# Designing an antibody Fv against Gar1

The target is the H/ACA RNA-protein complex protein Gar1 from a Thermoproteota archaeon: MRRFGRIVKVTRSRNFLIKLYTKIEKDPKDLKVVTRKMEIIGVVRDVIGRVEKPYALVKVLVPLHLAEDYIGADTYLLSKEEEKKLLRRSSNV

The starting Fv, numbered sequentially along its heavy (H:) and light (L:) chains, is: VH: QVQLVESGGGLIQPGGSLRLSCAVSGFTVSKRDMTWVRQAPGKGLEWVSVIITVGSTFYADSVVGRFTISRDNSKNTLYLQMNSLRAEDTAVYYCASPEGYEPPNDSLAYWGQGTLVTVSS VL: DIQMTQSPSTLSASVGDRVTITCRASQSVAKFLAWYQQKPGKAPKLLIYDATSLQSGVPSRFSGSGSGTEFTLTISSLQPDDFATYYCQQLQYFPPHTFGQGTKVDIK

All structures and binding changes here are computational predictions, not observations.

## The light chain at the target's N-terminal strand

Problem: In round 1, would H:F58L+L:F32L bind more tightly or more loosely than the starting design?

Solution: Far more loosely, by prediction. Originally, H:Phe58 in CDR-H2 rests on target Met38, and L:Phe32 in CDR-L1 lies against target Arg3 and Tyr21. The variant cannot be placed reliably. Leucine lacks the flat face of a ring, which may matter at either site.

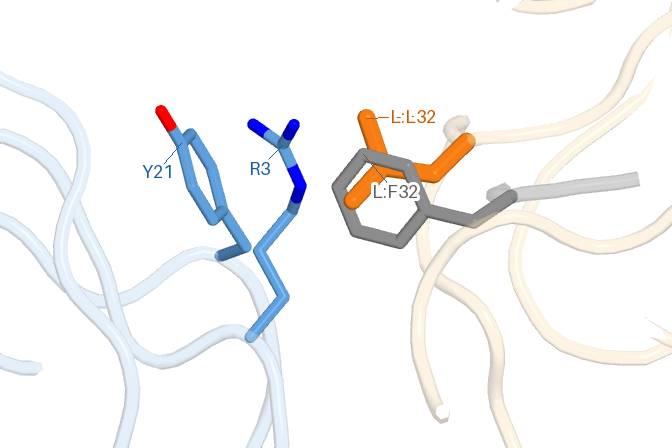
L:F32L near target Arg3 and Tyr21, with the old side chain gray, the new one orange and target residues blue. Each close-up shows one of several predicted models, with close polar atoms joined by dashes; a bond that most other predictions lack is treated as absent in the text.

Problem: In round 2, does H:G55R+L:F32I weaken the hold on the target?

Solution: Yes, the predicted hold is much weaker. H:Gly55 in CDR-H2 has no lasting contact to lose, whereas L:Phe32 does. With no trustworthy pose, neither the missing ring nor the positive charge added near a basic surface can be singled out.

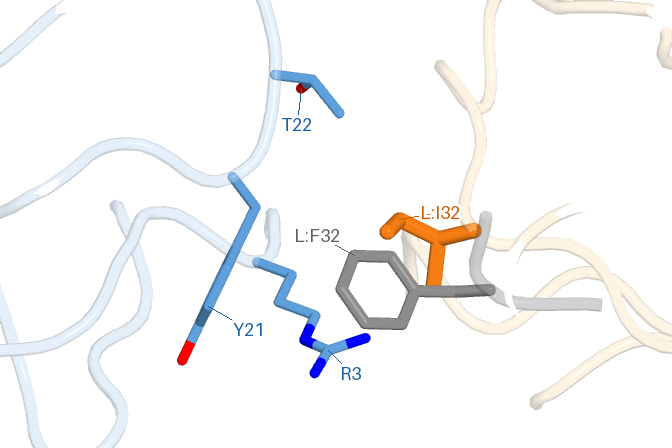
L:F32I near target Arg3, Tyr21 and Thr22.

Problem: Does L:F32L+L:L91I, in round 3, disrupt association?

Solution: Yes, modelled association is severely disrupted, and the pose is uncertain. L:Leu91 in CDR-L3 originally hydrogen-bonds to target Arg3 through its backbone, so both mutations alter that arginine's surroundings.

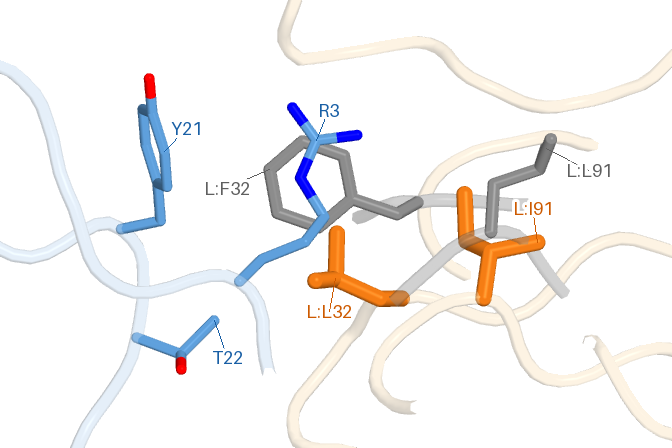
L:F32L+L:L91I near target Arg3, Tyr21 and Thr22.

Problem: Does round 4's H:T57G+L:Y93W tighten or loosen binding?

Solution: It is predicted to loosen it. H:Thr57 in CDR-H2 makes no regular contact, but L:Tyr93 in CDR-L3 both leans on and hydrogen-bonds to target Arg2. Tryptophan may fit there poorly, or glycine may slacken the heavy-chain loop; the pose is too uncertain to tell.

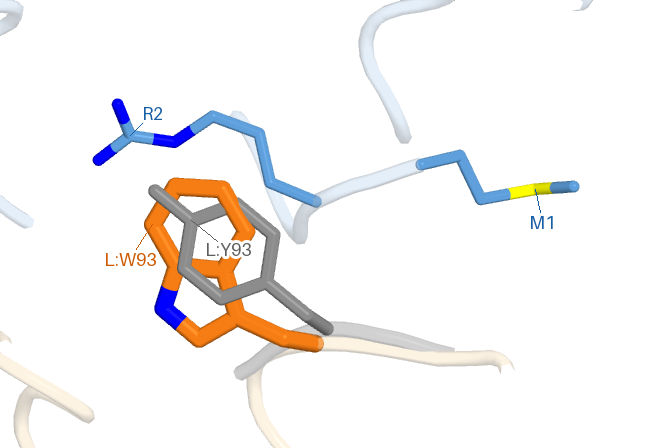
L:Y93W near target Met1 and Arg2.

Problem: In round 5, does L:Q92M reduce the binder's grip?

Solution: No, the predicted grip is far firmer, and this variant replaces the starting design as the running best. L:Gln92 in CDR-L3 forms a backbone-to-backbone hydrogen bond with target Arg3. Methionine keeps that bond and also settles against the arginine. Its flexible, nonpolar side chain plausibly suits the hydrocarbon stem of arginine better than an amide does.

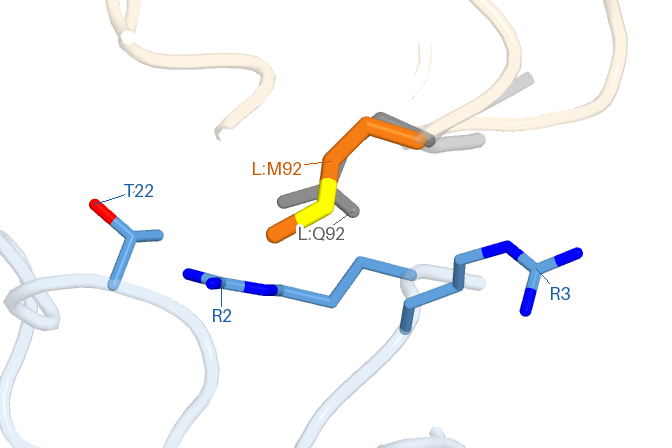
L:Q92M near target Arg2, Arg3 and Thr22.

Problem: Does round 6's H:D33Q+L:F32Y interfere with association?

Solution: Yes, greatly, according to the model, which finds no dependable pose. H:Asp33 in CDR-H1 forms a salt bridge with target Arg36 that neutral glutamine cannot reproduce. Tyrosine retains the ring at L:32 but adds a hydroxyl, and either change could be costly.

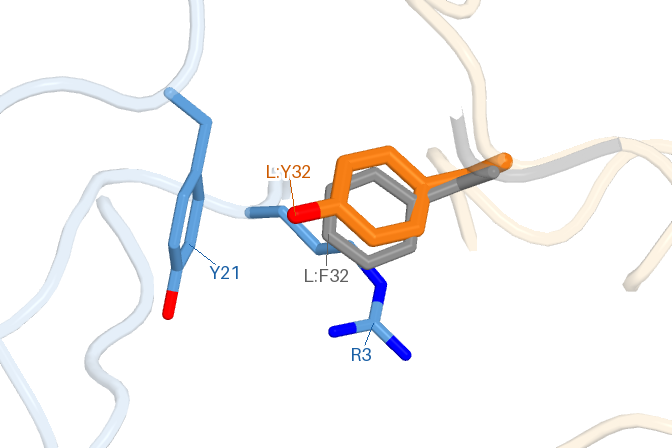
L:F32Y near target Arg3 and Tyr21.

Problem: In round 7, is L:F32T+L:Y93S a tighter or looser binder than the running best?

Solution: A much looser one, by prediction. L:Thr32 still meets target Arg3 but no longer reaches Tyr21. L:Ser93 trades contact with target Arg2 for a hydrogen bond to the Met1 backbone. L:Ser28 and L:Met92 gain contacts with target Arg2 and Thr22, respectively, which apparently cannot make up for two missing rings.

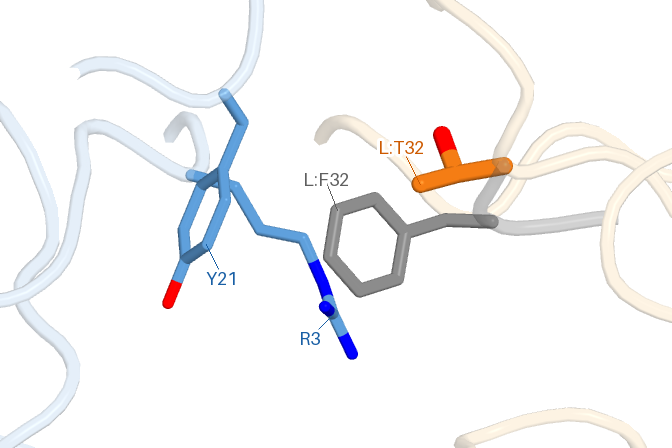
L:F32T near target Arg3 and Tyr21.

## The heavy-chain loops

Problem: Does the hold suffer with H:V54Y+L:P95M in round 8?

Solution: Yes, the computed hold is reduced. In CDR-H2, H:Tyr54 sits against target Lys37 as valine did, while H:Ile52 loses contact with target Met38. In CDR-L3, L:Met95 only grazes target Met1, where proline had no consistent contact. The extra bulk seems to buy little and may shift the loops.

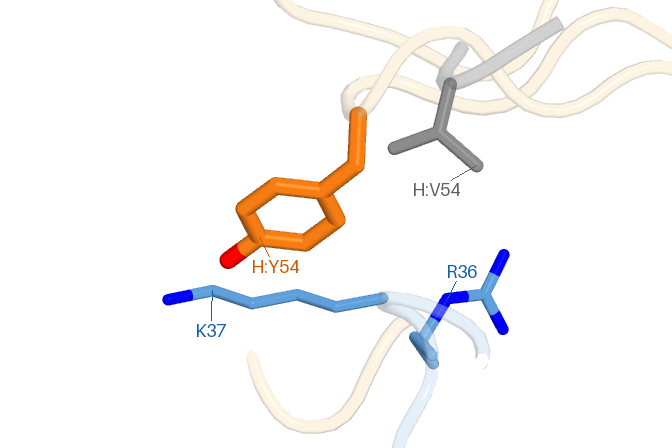
H:V54Y near target Arg36 and Lys37.

Problem: In round 9, is association disrupted by H:T57I+L:F32M?

Solution: Yes, predicted association is weakened. L:Met32 preserves the contacts with target Arg3 and Tyr21, and L:Met92 gains one with target Arg2. However, H:57 loses its faint touch on target Arg89, and H:Ile52 leaves target Met38. Those losses could matter, as could a poorer fit of methionine than phenylalanine.

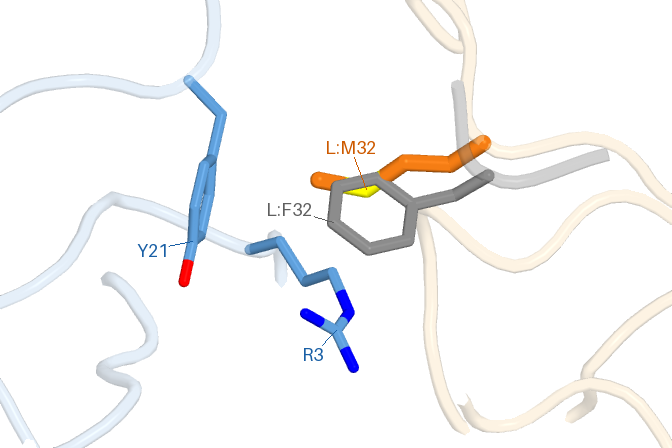
L:F32M near target Arg3 and Tyr21.

Problem: Would round 10's H:F58W+H:P104V bind more or less tightly?

Solution: More tightly, the model predicts, making it the running best. H:Trp58 stays on target Met38 but gives up phenylalanine's contact with Met1. In CDR-H3, H:Pro104 only skims target Arg3 and Asp74, whereas valine nestles against Asp74 and hydrogen-bonds to it through the backbone. Replacing proline frees a backbone NH, an appealing explanation, although neither mutation is tested alone.

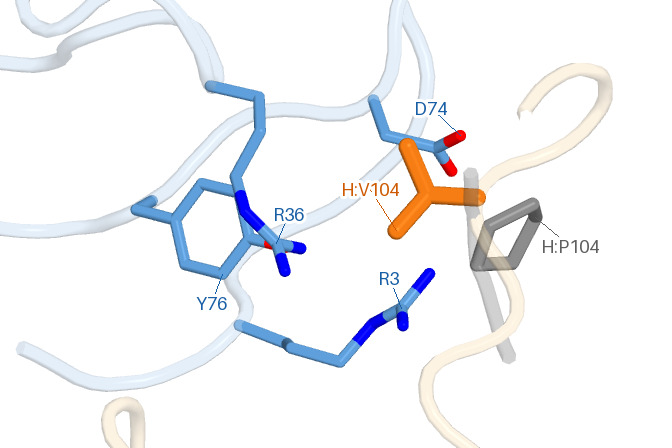
H:P104V near target Arg3, Arg36, Asp74 and Tyr76.

## CDR-L1, CDR-L3 and their neighbours

Problem: In round 11, does L:F94Y lessen the hold on the target?

Solution: Yes, the predicted hold lessens. L:Phe94 in CDR-L3 bonds backbone to backbone with target Met1 and lies against Met1 and Arg36. Tyrosine keeps the Met1 contacts but swaps packing on Arg36 for a hydrogen bond, and L:Ala30 in CDR-L1 loses target Thr22. The new bond may not repay the cost of taking a hydroxyl out of water.

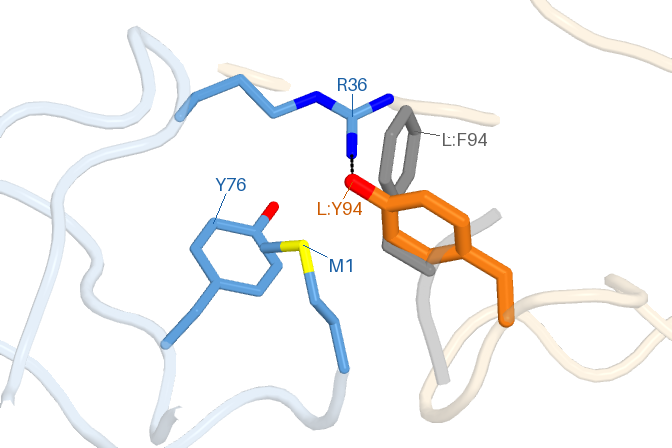
L:F94Y near target Met1, Arg36 and Tyr76.

Problem: Does L:F32L+L:L91I disrupt association when round 12 applies it to the present running best?

Solution: Yes, the model again predicts a large loss. L:Leu32 still touches target Arg3 and Tyr21, and L:Ile91 brushes Arg3 as leucine did. The contacts alone do not explain the result.

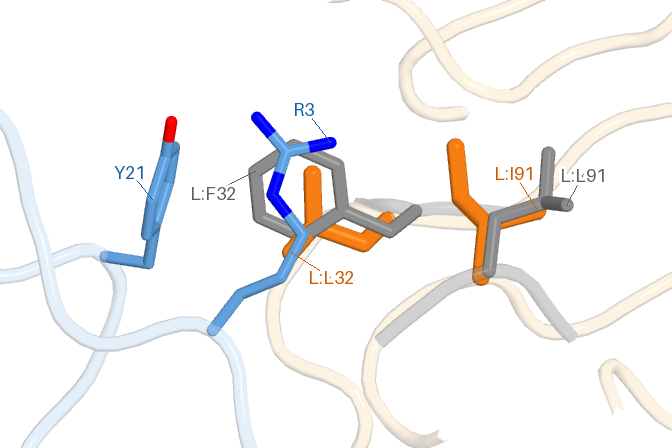
L:F32L+L:L91I near target Arg3 and Tyr21.

Problem: Is binding tighter or looser with round 13's L:A30S+L:F32Q?

Solution: Far looser, by prediction, with no reliable pose. L:Ala30 rests on target Thr22, beside L:Phe32 on Arg3 and Tyr21. Making both positions polar probably spoils a patch that depends on nonpolar contact.

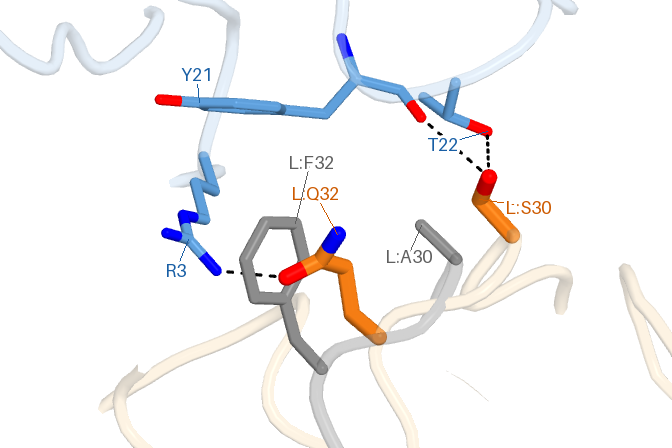
L:A30S+L:F32Q near target Arg3, Tyr21 and Thr22.

Problem: In round 14, does H:I52N+L:F94K weaken the grip?

Solution: Yes, the computed grip falls sharply, and the binder's placement is uncertain. H:Ile52 had lain against target Met38, and L:Phe94 against Met1 and Arg36. Both hydrophobic side chains become polar, and the lysine could also be repelled by Arg36.

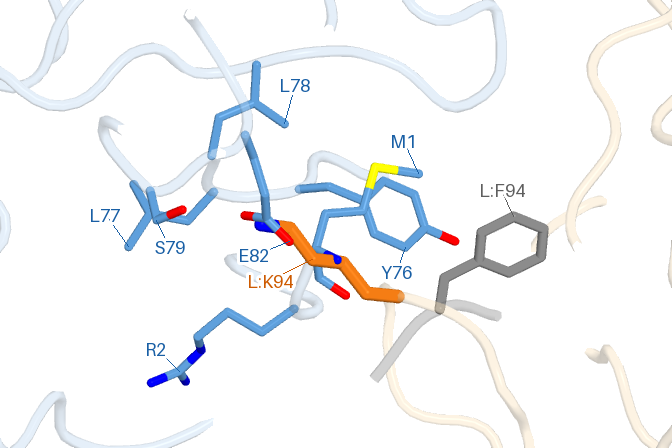
L:F94K laid onto the earlier design's pose, near target Met1, Arg2 and Tyr76.

Problem: Does round 15's H:V104R+L:F94Y hinder association?

Solution: Yes, modelled association is hindered. H:Arg104 still touches target Asp74, but its backbone hydrogen bond moves to Arg3, and its charge comes close to target Arg6. L:Tyr94 loses target Arg36, and L:Ser28 takes over Thr22 from L:Ala30. Repulsion is plausible, but L:F94Y already fares worse alone, so the arginine's share is unclear.

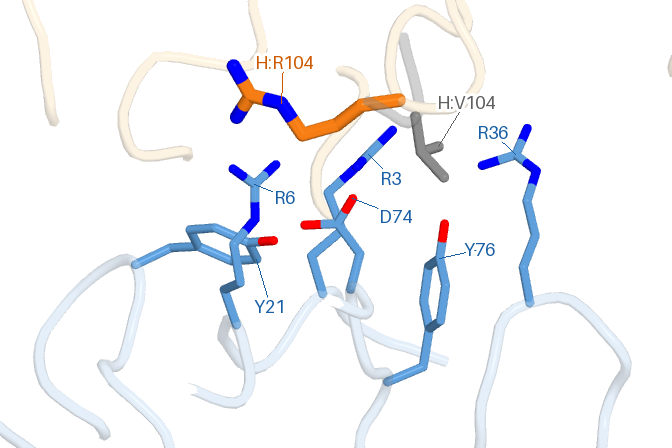
H:V104R near target Arg3, Arg6 and Asp74.

## Around target Lys37 and Met38

Problem: In round 16, would H:I52L+H:V54E bind more tightly or more loosely?

Solution: Much more loosely, the model predicts. H:Leu52 keeps target Met38, and H:Glu54 touches Lys37 and Met38 without forming a salt bridge. H:Trp58 moves from target Met38 to Lys85, and L:Phe94 loses target Arg36. An unpaired charge beside methionine may unsettle this patch, though the leucine could contribute too.

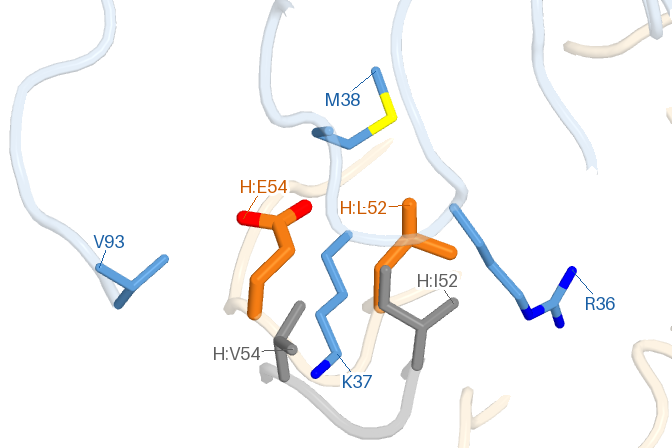
H:I52L+H:V54E near target Arg36, Lys37 and Met38.

Problem: Does H:S56L+L:P96V reduce the hold in round 17?

Solution: No, the predicted hold becomes firmer, and this is the new running best. H:Ser56 in CDR-H2 scarcely reaches target Met38, while leucine sits against it. H:Trp58 gains target Arg89, and L:Phe94 gains Met38. Better burial of the methionine is a likely reason. L:96 in CDR-L3 has no steady contact before or after, but could act through the loop's shape.

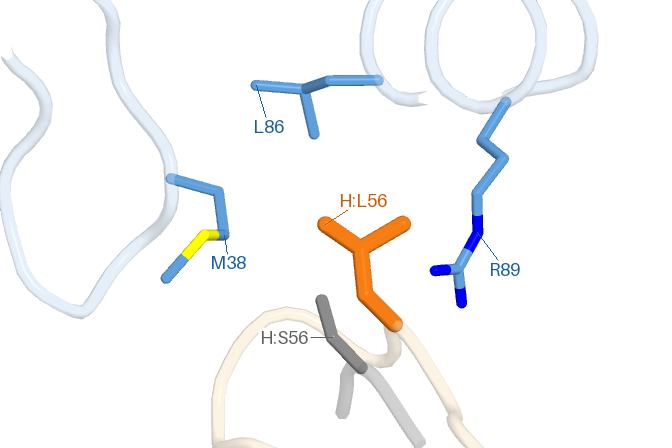
H:S56L near target Met38, Leu86 and Arg89.

Problem: In round 18, does H:V54A+L:F94W disrupt association?

Solution: Yes, predicted association declines. H:Ala54 only just reaches target Lys37, which valine covered. L:Trp94 retains target Met1, Met38 and Tyr76 but loses Arg36. H:Val104 also stops packing against target Arg3, although H:Trp58 picks up Met1. Alanine may be too small, tryptophan too large, or both.

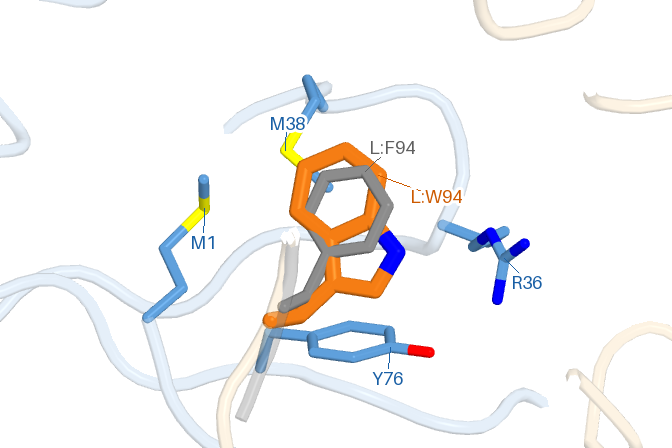
L:F94W near target Met1, Arg36, Met38 and Tyr76.

## What Gar1 wants from a binder

The overall best comes from round 17 and carries H:S56L+H:F58W+H:P104V+L:Q92M+L:P96V. It has a confidently modelled interface and is predicted to bind far better than the starting design.

Its sequence is: VH: QVQLVESGGGLIQPGGSLRLSCAVSGFTVSKRDMTWVRQAPGKGLEWVSVIITVGLTWYADSVVGRFTISRDNSKNTLYLQMNSLRAEDTAVYYCASPEGYEPVNDSLAYWGQGTLVTVSS VL: DIQMTQSPSTLSASVGDRVTITCRASQSVAKFLAWYQQKPGKAPKLLIYDATSLQSGVPSRFSGSGSGTEFTLTISSLQPDDFATYYCQQLMYFPVHTFGQGTKVDIK

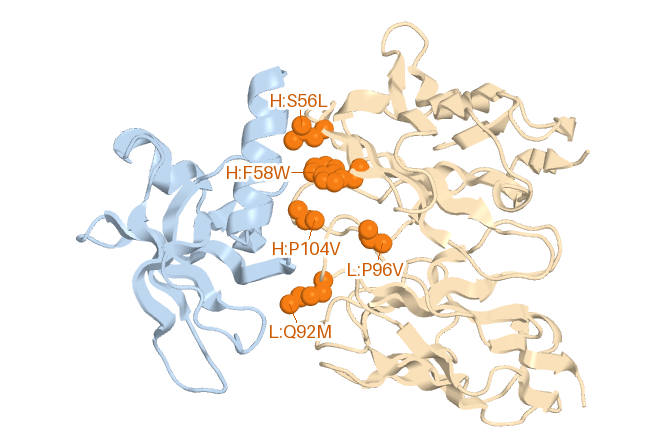
The whole final complex, with the target pale blue, the binder pale orange and side chains that differ from the start as orange spheres.

Along the target's N-terminus, the predictions favor backbone hydrogen bonds from L:92 and L:94, surrounded by largely nonpolar side chains. Methionine at L:92 is the one isolated gain, although only its backbone bond persists as a contact in the final model. They also favor keeping L:Phe32 against target Arg3 and Tyr21, L:Tyr93 against Arg2, and L:Phe94 among Met1, Arg36, Met38 and Tyr76. Every variant replacing L:Phe32 fares worse, though each carries a second mutation, and at L:94 even an added hydroxyl is unfavorable.

On the heavy chain, the favored design pairs the acidic H:Asp33 and H:Asp106 with target Arg36, with H:Tyr101 alongside. It covers target Met38 with hydrophobic H:Leu56 and H:Trp58, keeps the compact H:Val54 on Lys37, and offers Asp74 a backbone hydrogen bond from H:Val104.

The predictions argue against trading away these rings, putting polar or charged groups into the nonpolar patches, and bringing positive charge near the target's arginines, though this evidence comes mostly from paired mutations.